# Mutating a minibinder on the helical face of a DUF2470 protein

The binder covers a largely helical surface of a DUF2470 domain-containing protein from an unclassified Salinibacterium. Aromatic and aliphatic side chains lie there among polar and charged ones, and the 69-residue minibinder lays two helices across them. All structures and binding effects described here are computed, with none measured experimentally.

Target sequence: MTSTPTTAPRATPTMRPMSSARGSMKKVCQGPPTLLGRTARSRATIVVMSIFSDDVVQAITSYMNSSQPDTTLLIAQVHGNSPTAESAIMATFDEHRAVFTVTTPDGVDDVEVPWSRPLKFRDEVRAELFRLFETAVTGE

Starting binder: NEEMSLEEAEEGIKAFQELVREFPEARRSGASEEEMERLRRIIKSLLDEDKQYQDYLWRRNVDERLDNQ

The two are predicted to dock like this:
Amino acid sequence: MTSTPTTAPRATPTMRPMSSARGSMKKVCQGPPTLLGRTARSRATIVVMSIFSDDVVQAITSYMNSSQPDTTLLIAQVHGNSPTAESAIMATFDEHRAVFTVTTPDGVDDVEVPWSRPLKFRDEVRAELFRLFETAVTGE
Amino acid sequence: NEEMSLEEAEEGIKAFQELVREFPEARRSGASEEEMERLRRIIKSLLDEDKQYQDYLWRRNVDERLDNQ
């Protein structure tokens, strides 16, 4: 019985998106993302706990930087408004935005790219990164 | 025993990343609108396939890394 891909016992790769281990403390010195800016008042009271653990942030940023460097650059160029960037790394993220460090002819700088909405799950970060890439490519 | 292998997925995203790299390079060098549209069209034609490879590698490099600690 050899029909097409009978029951490939190599089950699909395991999806375990529920592994957000525990809320990790990210150093966030800015207030709630009220309009992507910070308010002077909120800065002193913000130790915003990221719902993403340091391990989750590390795994995702490492993957983007090692396996998706050109996608990462394009996102930073378009959505981070850094059209002259020559390279970029995804430095970190939290539930509100990703932070990219870009290298331009003028030096090194950090840019922020907000998610379309606050995120809760690791799988949403994947979806948002792909969406940002796709819109950067299509020019939409 | 046969399905998408790690090698296949790695080759797929590597090839796609090489293509994606042309986009920011063209942007920096002031490529014409026609050149940018050519790159967009090529990249768009491969997005679905690349997404399958990306999803596989995300599971292997992100999910399994986190689930196996």

Each mutant is built on and compared with the parent sequence, meaning the best design so far. Mutations always refer to the binder.

## 1. L46G/Q54T

L46G/Q54T is predicted to improve binding. In the binder's second helix, Gln54 lies against the target's Gln68 and Phe130, whereas the shorter threonine only grazes target Tyr63 and Gln68. Position 46 has no lasting target contact before or after. The contacts do not explain the gain, and neither mutation can be credited alone. Both enter the parent sequence.

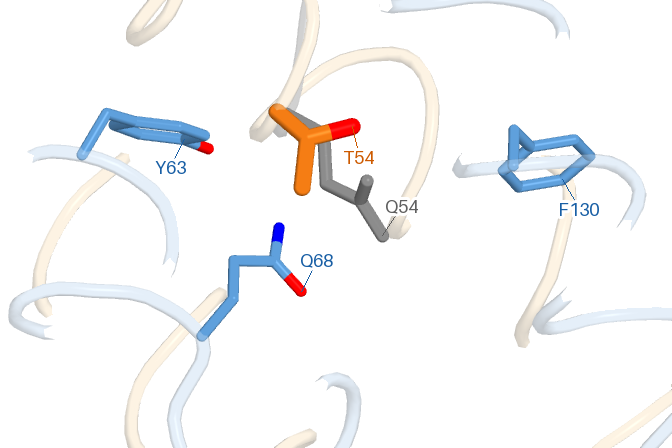
Q54T near target Tyr63, Gln68 and Phe130, with the old side chain gray, the new one orange and target residues blue. The close-ups each come from a single predicted structure, whose polar contacts are dashed; the text follows the consensus of the predictions, so the two can differ.

## 2. R21Q/R28P

With R21Q/R28P, the modelled interaction gets much weaker. In the parent's first helix, Arg21 rests against target Asp70, while Arg28 brushes target Gln77 and Pro83. The mutant cannot be placed reliably on the target. Losing a positive charge beside Asp70 could matter, as could putting proline into a helix, but the causes cannot be separated.

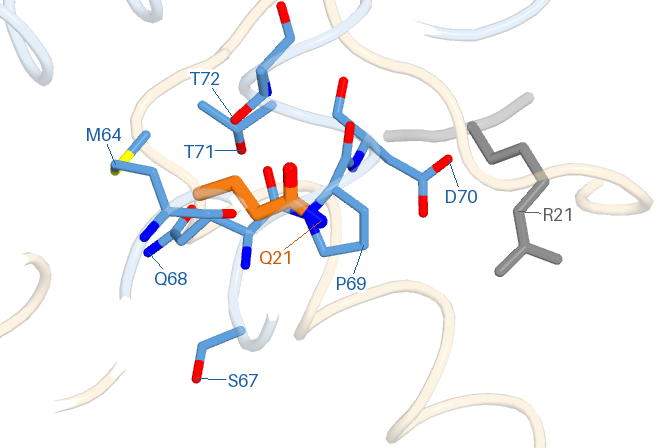
R21Q, overlaid on the parent's pose, near target Gln68, Asp70 and Thr71.

## 3. W58Q

W58Q is predicted to impair binding severely. The binder's Trp58, in the second helix, sits against target Ile60, Tyr63 and Arg126. With glutamine, no dependable binding mode emerges. A smaller, polar side chain probably cannot replace the broad ring surface that tryptophan offers these residues.

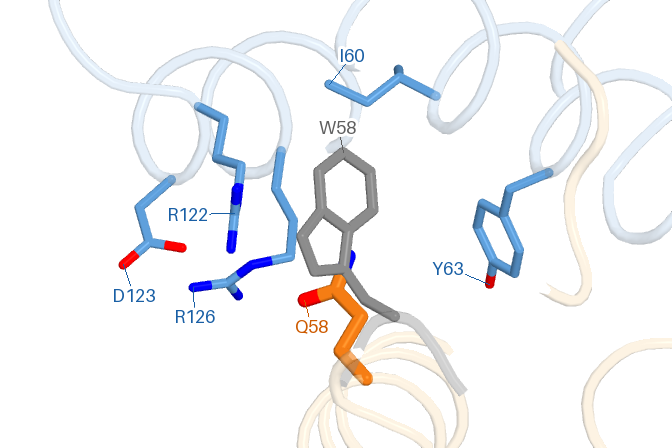
W58Q, overlaid on the parent's pose, near target Ile60, Tyr63 and Arg126.

## 4. K44Q

K44Q leaves predicted binding essentially unchanged. Lysine and glutamine both touch target Thr138 from the second helix, suggesting that this contact needs no positive charge. The parent sequence keeps Lys44.

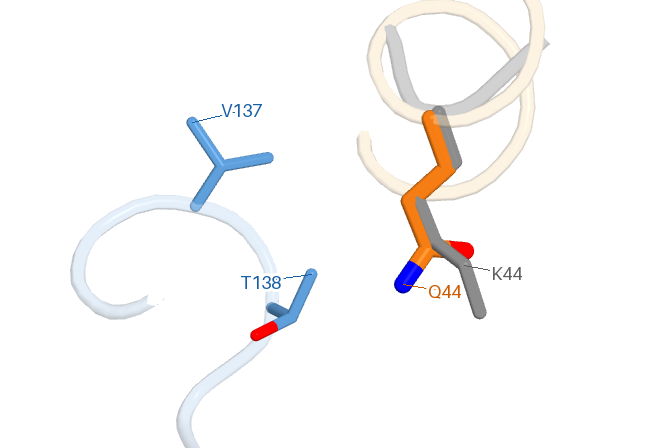
K44Q beside target Val137 and Thr138, with the parent overlaid on the mutant's pose.

## 5. T54I

The modelled interaction weakens with T54I. Isoleucine reaches target Phe130, and binder Trp58 gains contact with target Leu129. However, binder Gln17 loses its contacts with target Gln68 and Asp70, including a hydrogen bond to the Asp70 backbone. The added hydrophobic contact seems to come at the expense of the first helix's fit.

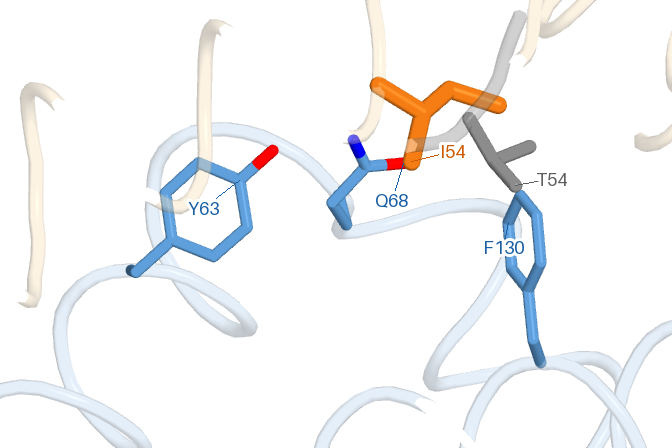
T54I among target Tyr63, Gln68 and Phe130.

## 6. I43R/W58Q

I43R/W58Q is predicted to impair binding heavily. It replaces binder Ile43, a hydrophobic partner for target Val137, and again removes the tryptophan beside target Ile60, Tyr63 and Arg126. The mutant's placement is uncertain. Since W58Q does this alone, the result says little about arginine at 43.

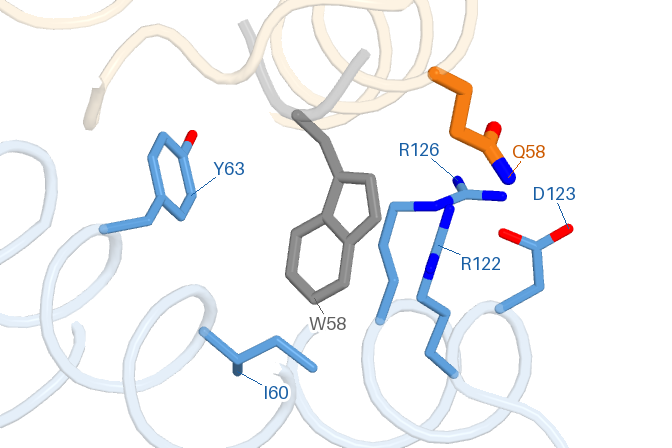
W58Q from the double mutant, overlaid on the parent's pose, near target Ile60, Tyr63 and Arg126.

## 7. W58F/Q69W

For W58F/Q69W, the modelled interaction is weaker. Phenylalanine retains the contacts with target Ile60, Tyr63 and Arg126, but binder Arg65 leaves target Ala59. At the binder's C-terminus, Gln69 skims target Asp55, while tryptophan finds no stable partner. The smaller ring at 58 may fill its site less well, though Q69W could contribute.

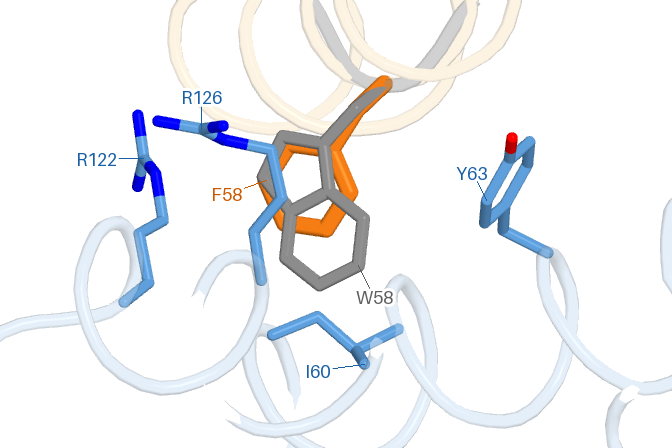
W58F near target Ile60, Tyr63 and Arg126, with the parent overlaid on the mutant's pose.

## 8. Q69K

Predicted binding stays about level with Q69K. A lysine might be expected to pair with target Asp55, yet it forms no persistent contact where glutamine made only a faint one. The chain end may be too mobile to hold a salt bridge. The parent sequence keeps Gln69.

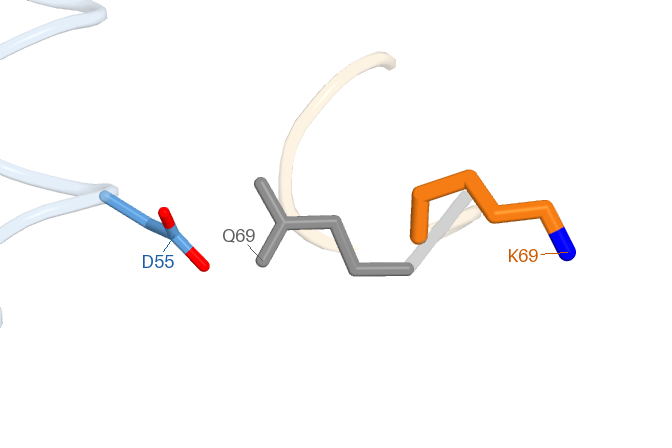
Q69K near target Asp55.

## 9. W58I

W58I makes the modelled interaction far weaker. Isoleucine still meets target Tyr63 and Arg126 but misses Ile60, and the binder shifts. Binder Ile13 and Thr54 gain contacts around target Tyr63, Ser67 and Gln68, while binder Val62 loses target Ile60 and Tyr63, and binder Arg65 loses Ala59. Taken with the glutamine and phenylalanine mutants, this suggests that position 58 needs a large, flat ring as well as hydrophobicity.

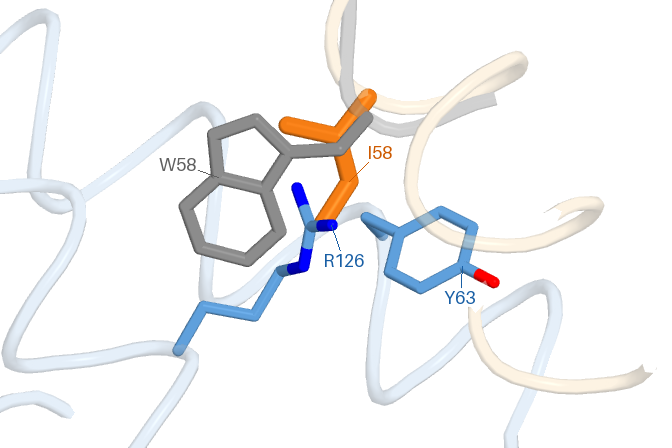
W58I near target Tyr63 and Arg126, with the parent overlaid on the mutant's pose.

## 10. R40Y/L47N

R40Y/L47N is predicted to impair binding. In the second helix, Tyr40 keeps contact with target Val137 and Thr138 but lacks arginine's hydrogen bond to the Val137 backbone. Asn47 touches target Phe130 and hydrogen-bonds to Glu134, giving up leucine's contact with Phe133. Binder Phe23 gains target Val137, while binder Lys44 loses Thr138. A polar amide may suit this aromatic patch poorly, although the mutation is not tested alone.

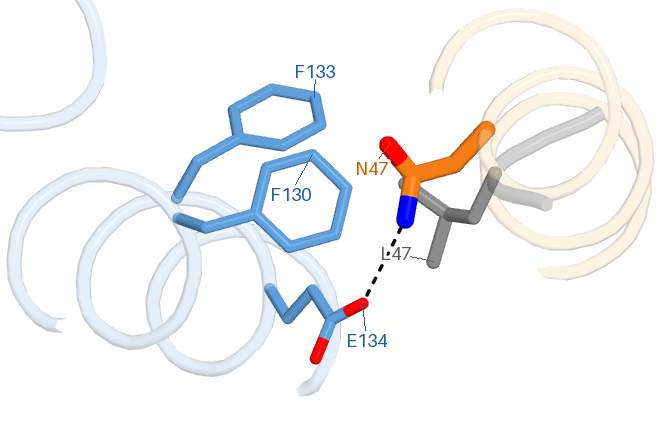
L47N beside target Phe130, Phe133 and Glu134.

## 11. I13N

The modelled interaction gets stronger with I13N. In the first helix, Ile13 makes only glancing contact with target Tyr63 and Ser67. Asparagine hydrogen-bonds to the target's Ser67 backbone and to Gln68, so an amide appears to suit this polar spot better. The gain comes despite the loss of the salt bridge between binder Asp55 and target Arg126. I13N joins the parent sequence.

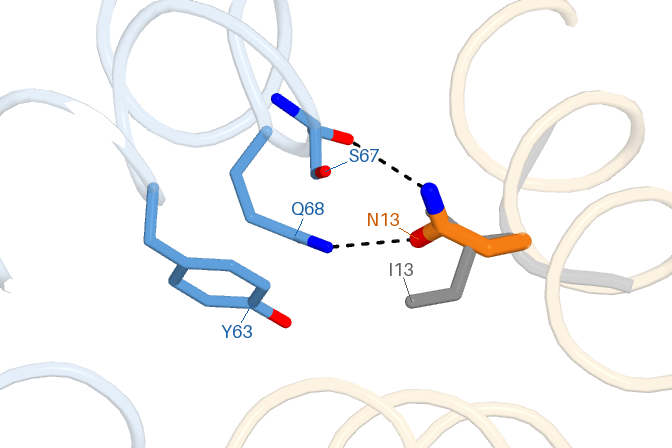
I13N near target Tyr63, Ser67 and Gln68.

## 12. R21Y/R65L

R21Y/R65L weakens the modelled interaction. Tyr21 still lies against target Asp70 but offers it no opposite charge, and Leu65, late in the second helix, scarcely reaches target Ala59, which arginine contacts. Either change could be responsible. Binder Thr54 and Asp55 gain a hydrogen bond and a salt bridge to target Arg126, though binder Lys51 also comes close to that like charge.

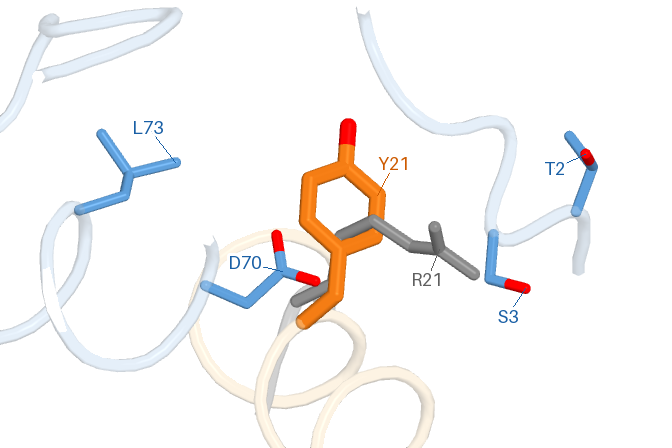
R21Y near target Asp70 and Leu73.

## 13. N13D/L66M

Binding is predicted to suffer with N13D/L66M. Asp13 keeps the hydrogen bond to target Gln68 but loses the one to the Ser67 backbone, plausibly because aspartate lacks asparagine's donor group. Met66, near the end of the second helix, meets the same target residues as leucine: Asp55, Val56, Ala59 and Arg122. Gains elsewhere, at target Tyr63, Arg126 and Leu129, do not compensate, and each mutation's share is unknown.

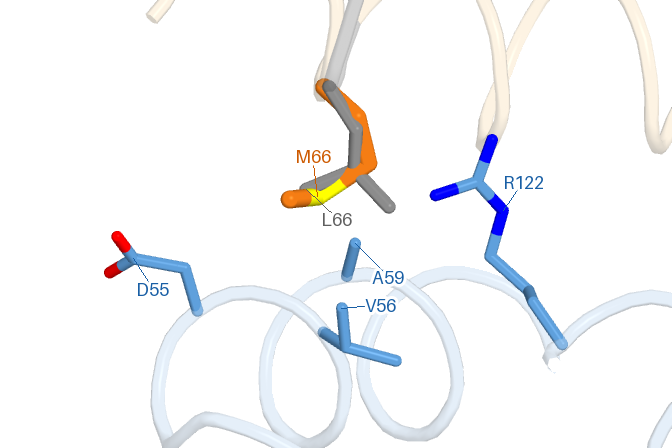
L66M among target Asp55, Val56, Ala59 and Arg122.

## 14. L57A

L57A is predicted to impair binding sharply. From the second helix, both leucine and alanine touch target Tyr63, but a methyl group presumably covers much less of the ring. Binder Arg65 also loses target Ala59, while contacts are gained at target Tyr63, Arg126 and Leu129. The pattern of contacts alone does not explain so large a drop.

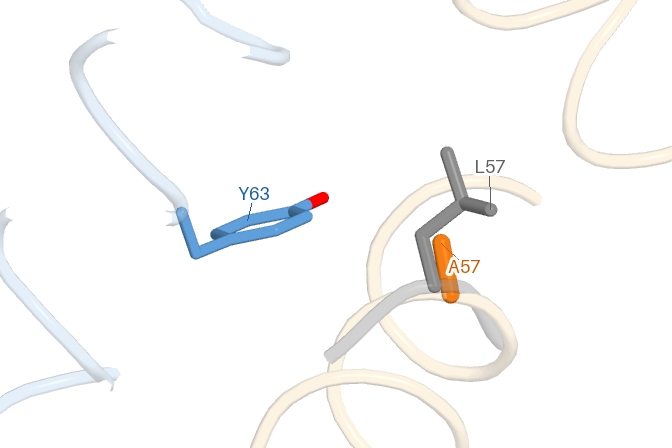
L57A beside target Tyr63.

## 15. R28Y/D63K

R28Y/D63K has little net effect on predicted binding. Tyr28 loses arginine's light touch on target Gln77 and Ala85. Binder Asp63 forms a salt bridge with target Arg122 but also lies near the like-charged target Asp123, and lysine engages neither. Binder Asp67 loses its bridge to Arg122 too, and binder Val62 leaves target Ile60. These bridges may contribute little, or relief of repulsion may offset their loss. The parent sequence is retained.

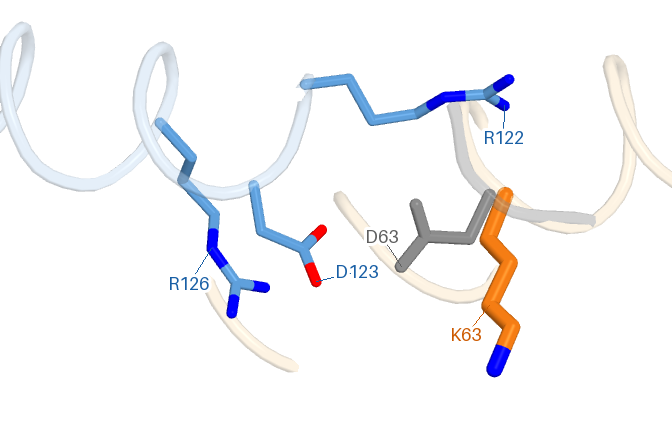
D63K near target Arg122, Asp123 and Arg126.

## 16. R21F/L66F

With R21F/L66F, the modelled interaction becomes weaker. Both phenylalanines keep their predecessors' target neighbours: Asp70 for position 21, and Asp55, Val56, Ala59 and Arg122 for position 66. However, binder Asn13 and Gln17 lose hydrogen bonds to the target backbone at Ser67 and Thr71, and binder Asp67 loses its bridge to Arg122. Binder Thr54 and Asp55 engage target Arg126, with Lys51 close by. One or both rings may disturb the seating of the helices.

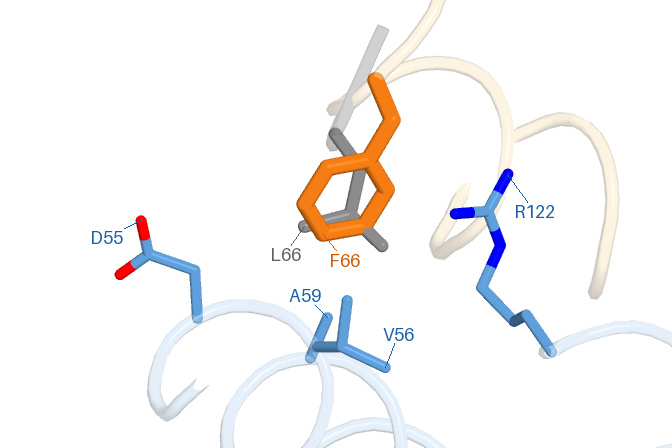
L66F among target Asp55, Val56, Ala59 and Arg122.

## 17. R40F

The modelled interaction is about as strong with R40F as without it. Phenylalanine stays against target Val137 but cannot hydrogen-bond to its backbone. The binder shifts, and its Trp58 reaches target Leu129. That hydrogen bond thus looks dispensable, making L47N the likelier cause of the decline in mutant 10. Arg40 stays in the parent sequence.

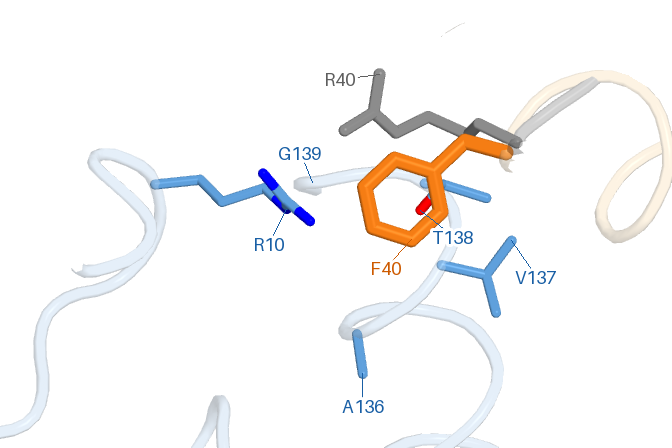
R40F near target Ala136, Val137 and Thr138.

## 18. P24N

P24N is predicted to improve binding. In the first helix, Pro24 only just reaches target Leu73 and Gln77. Asparagine hydrogen-bonds to the target's Asp70 backbone and rests against Leu74, and removing proline may also ease helix formation. Binder Asn13 and Gln17 lose hydrogen bonds to target Gln68, which binder Thr54 now touches. Binder Thr54 and Asp55 also bond to target Arg126, but they do so in weaker mutants too, so the local changes seem the better explanation. P24N is carried forward.

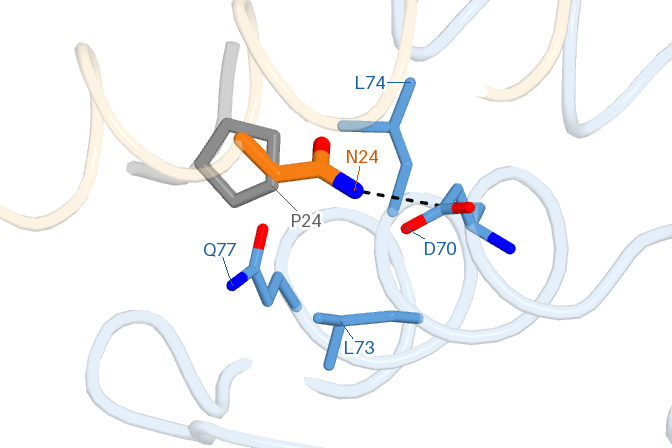
P24N near target Asp70, Leu73, Leu74 and Gln77.

## 19. Q17I/L47I

Q17I/L47I is predicted to impair binding greatly. Binder Gln17 hydrogen-bonds to target Thr71 and to the backbone of Asp70 and Thr71, whereas isoleucine merely touches Asp70. Binder Asn13 swaps its bond to the target's Ser67 backbone for one to Gln68, and binder Val20 loses target Leu74. Ile47 keeps target Phe130 and Phe133 and adds Glu134. The lost polar network is the likelier cause, though Q17I is not isolated.

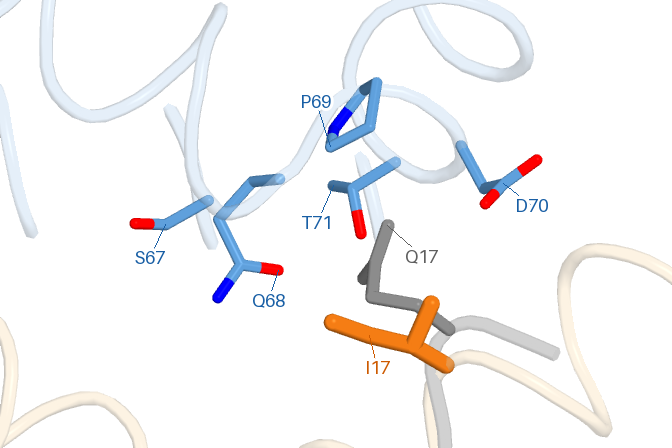
Q17I near target Gln68, Asp70 and Thr71.

## The resulting design

The best design is mutant 18, which carries I13N/P24N/L46G/Q54T and is predicted to bind far better than the starting binder, with a confidently modelled interface.

Final binder: NEEMSLEEAEEGNKAFQELVREFNEARRSGASEEEMERLRRIIKSGLDEDKQYTDYLWRRNVDERLDNQ

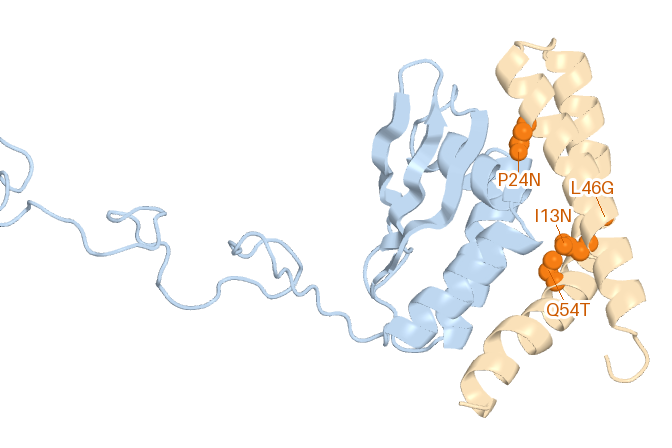
The final complex, with the target pale blue, the binder pale orange and side chains that differ from the start as orange spheres.

## What this target wants from a binder

The predictions favor bulky hydrophobic side chains around target Tyr63. Binder Trp58 spans target Ile60, Tyr63, Arg126 and Leu129, and binder Leu57 lies against Tyr63. Shrinking either is costly in the model.

Along the target's stretch from Ser67 to Thr71, they favor neutral amides that can hydrogen-bond to the backbone: Asn13, Gln17 and Asn24 in the binder. Threonine is preferred to isoleucine at binder position 54.

Paired mutations more tentatively support keeping binder Arg21 beside target Asp70, Leu47 against target Phe130 and Phe133, and Leu66 by target Val56 and Ala59. Binder positions 40, 44 and 69 each tolerate a substitution without predicted gain, as do 28 and 63 together.

The predictions argue against proline at binder position 24 and against trading backbone hydrogen bonds in the first helix for hydrophobic bulk. Extra salt bridges alone are a poor guide, since they also appear in mutants predicted to bind more weakly.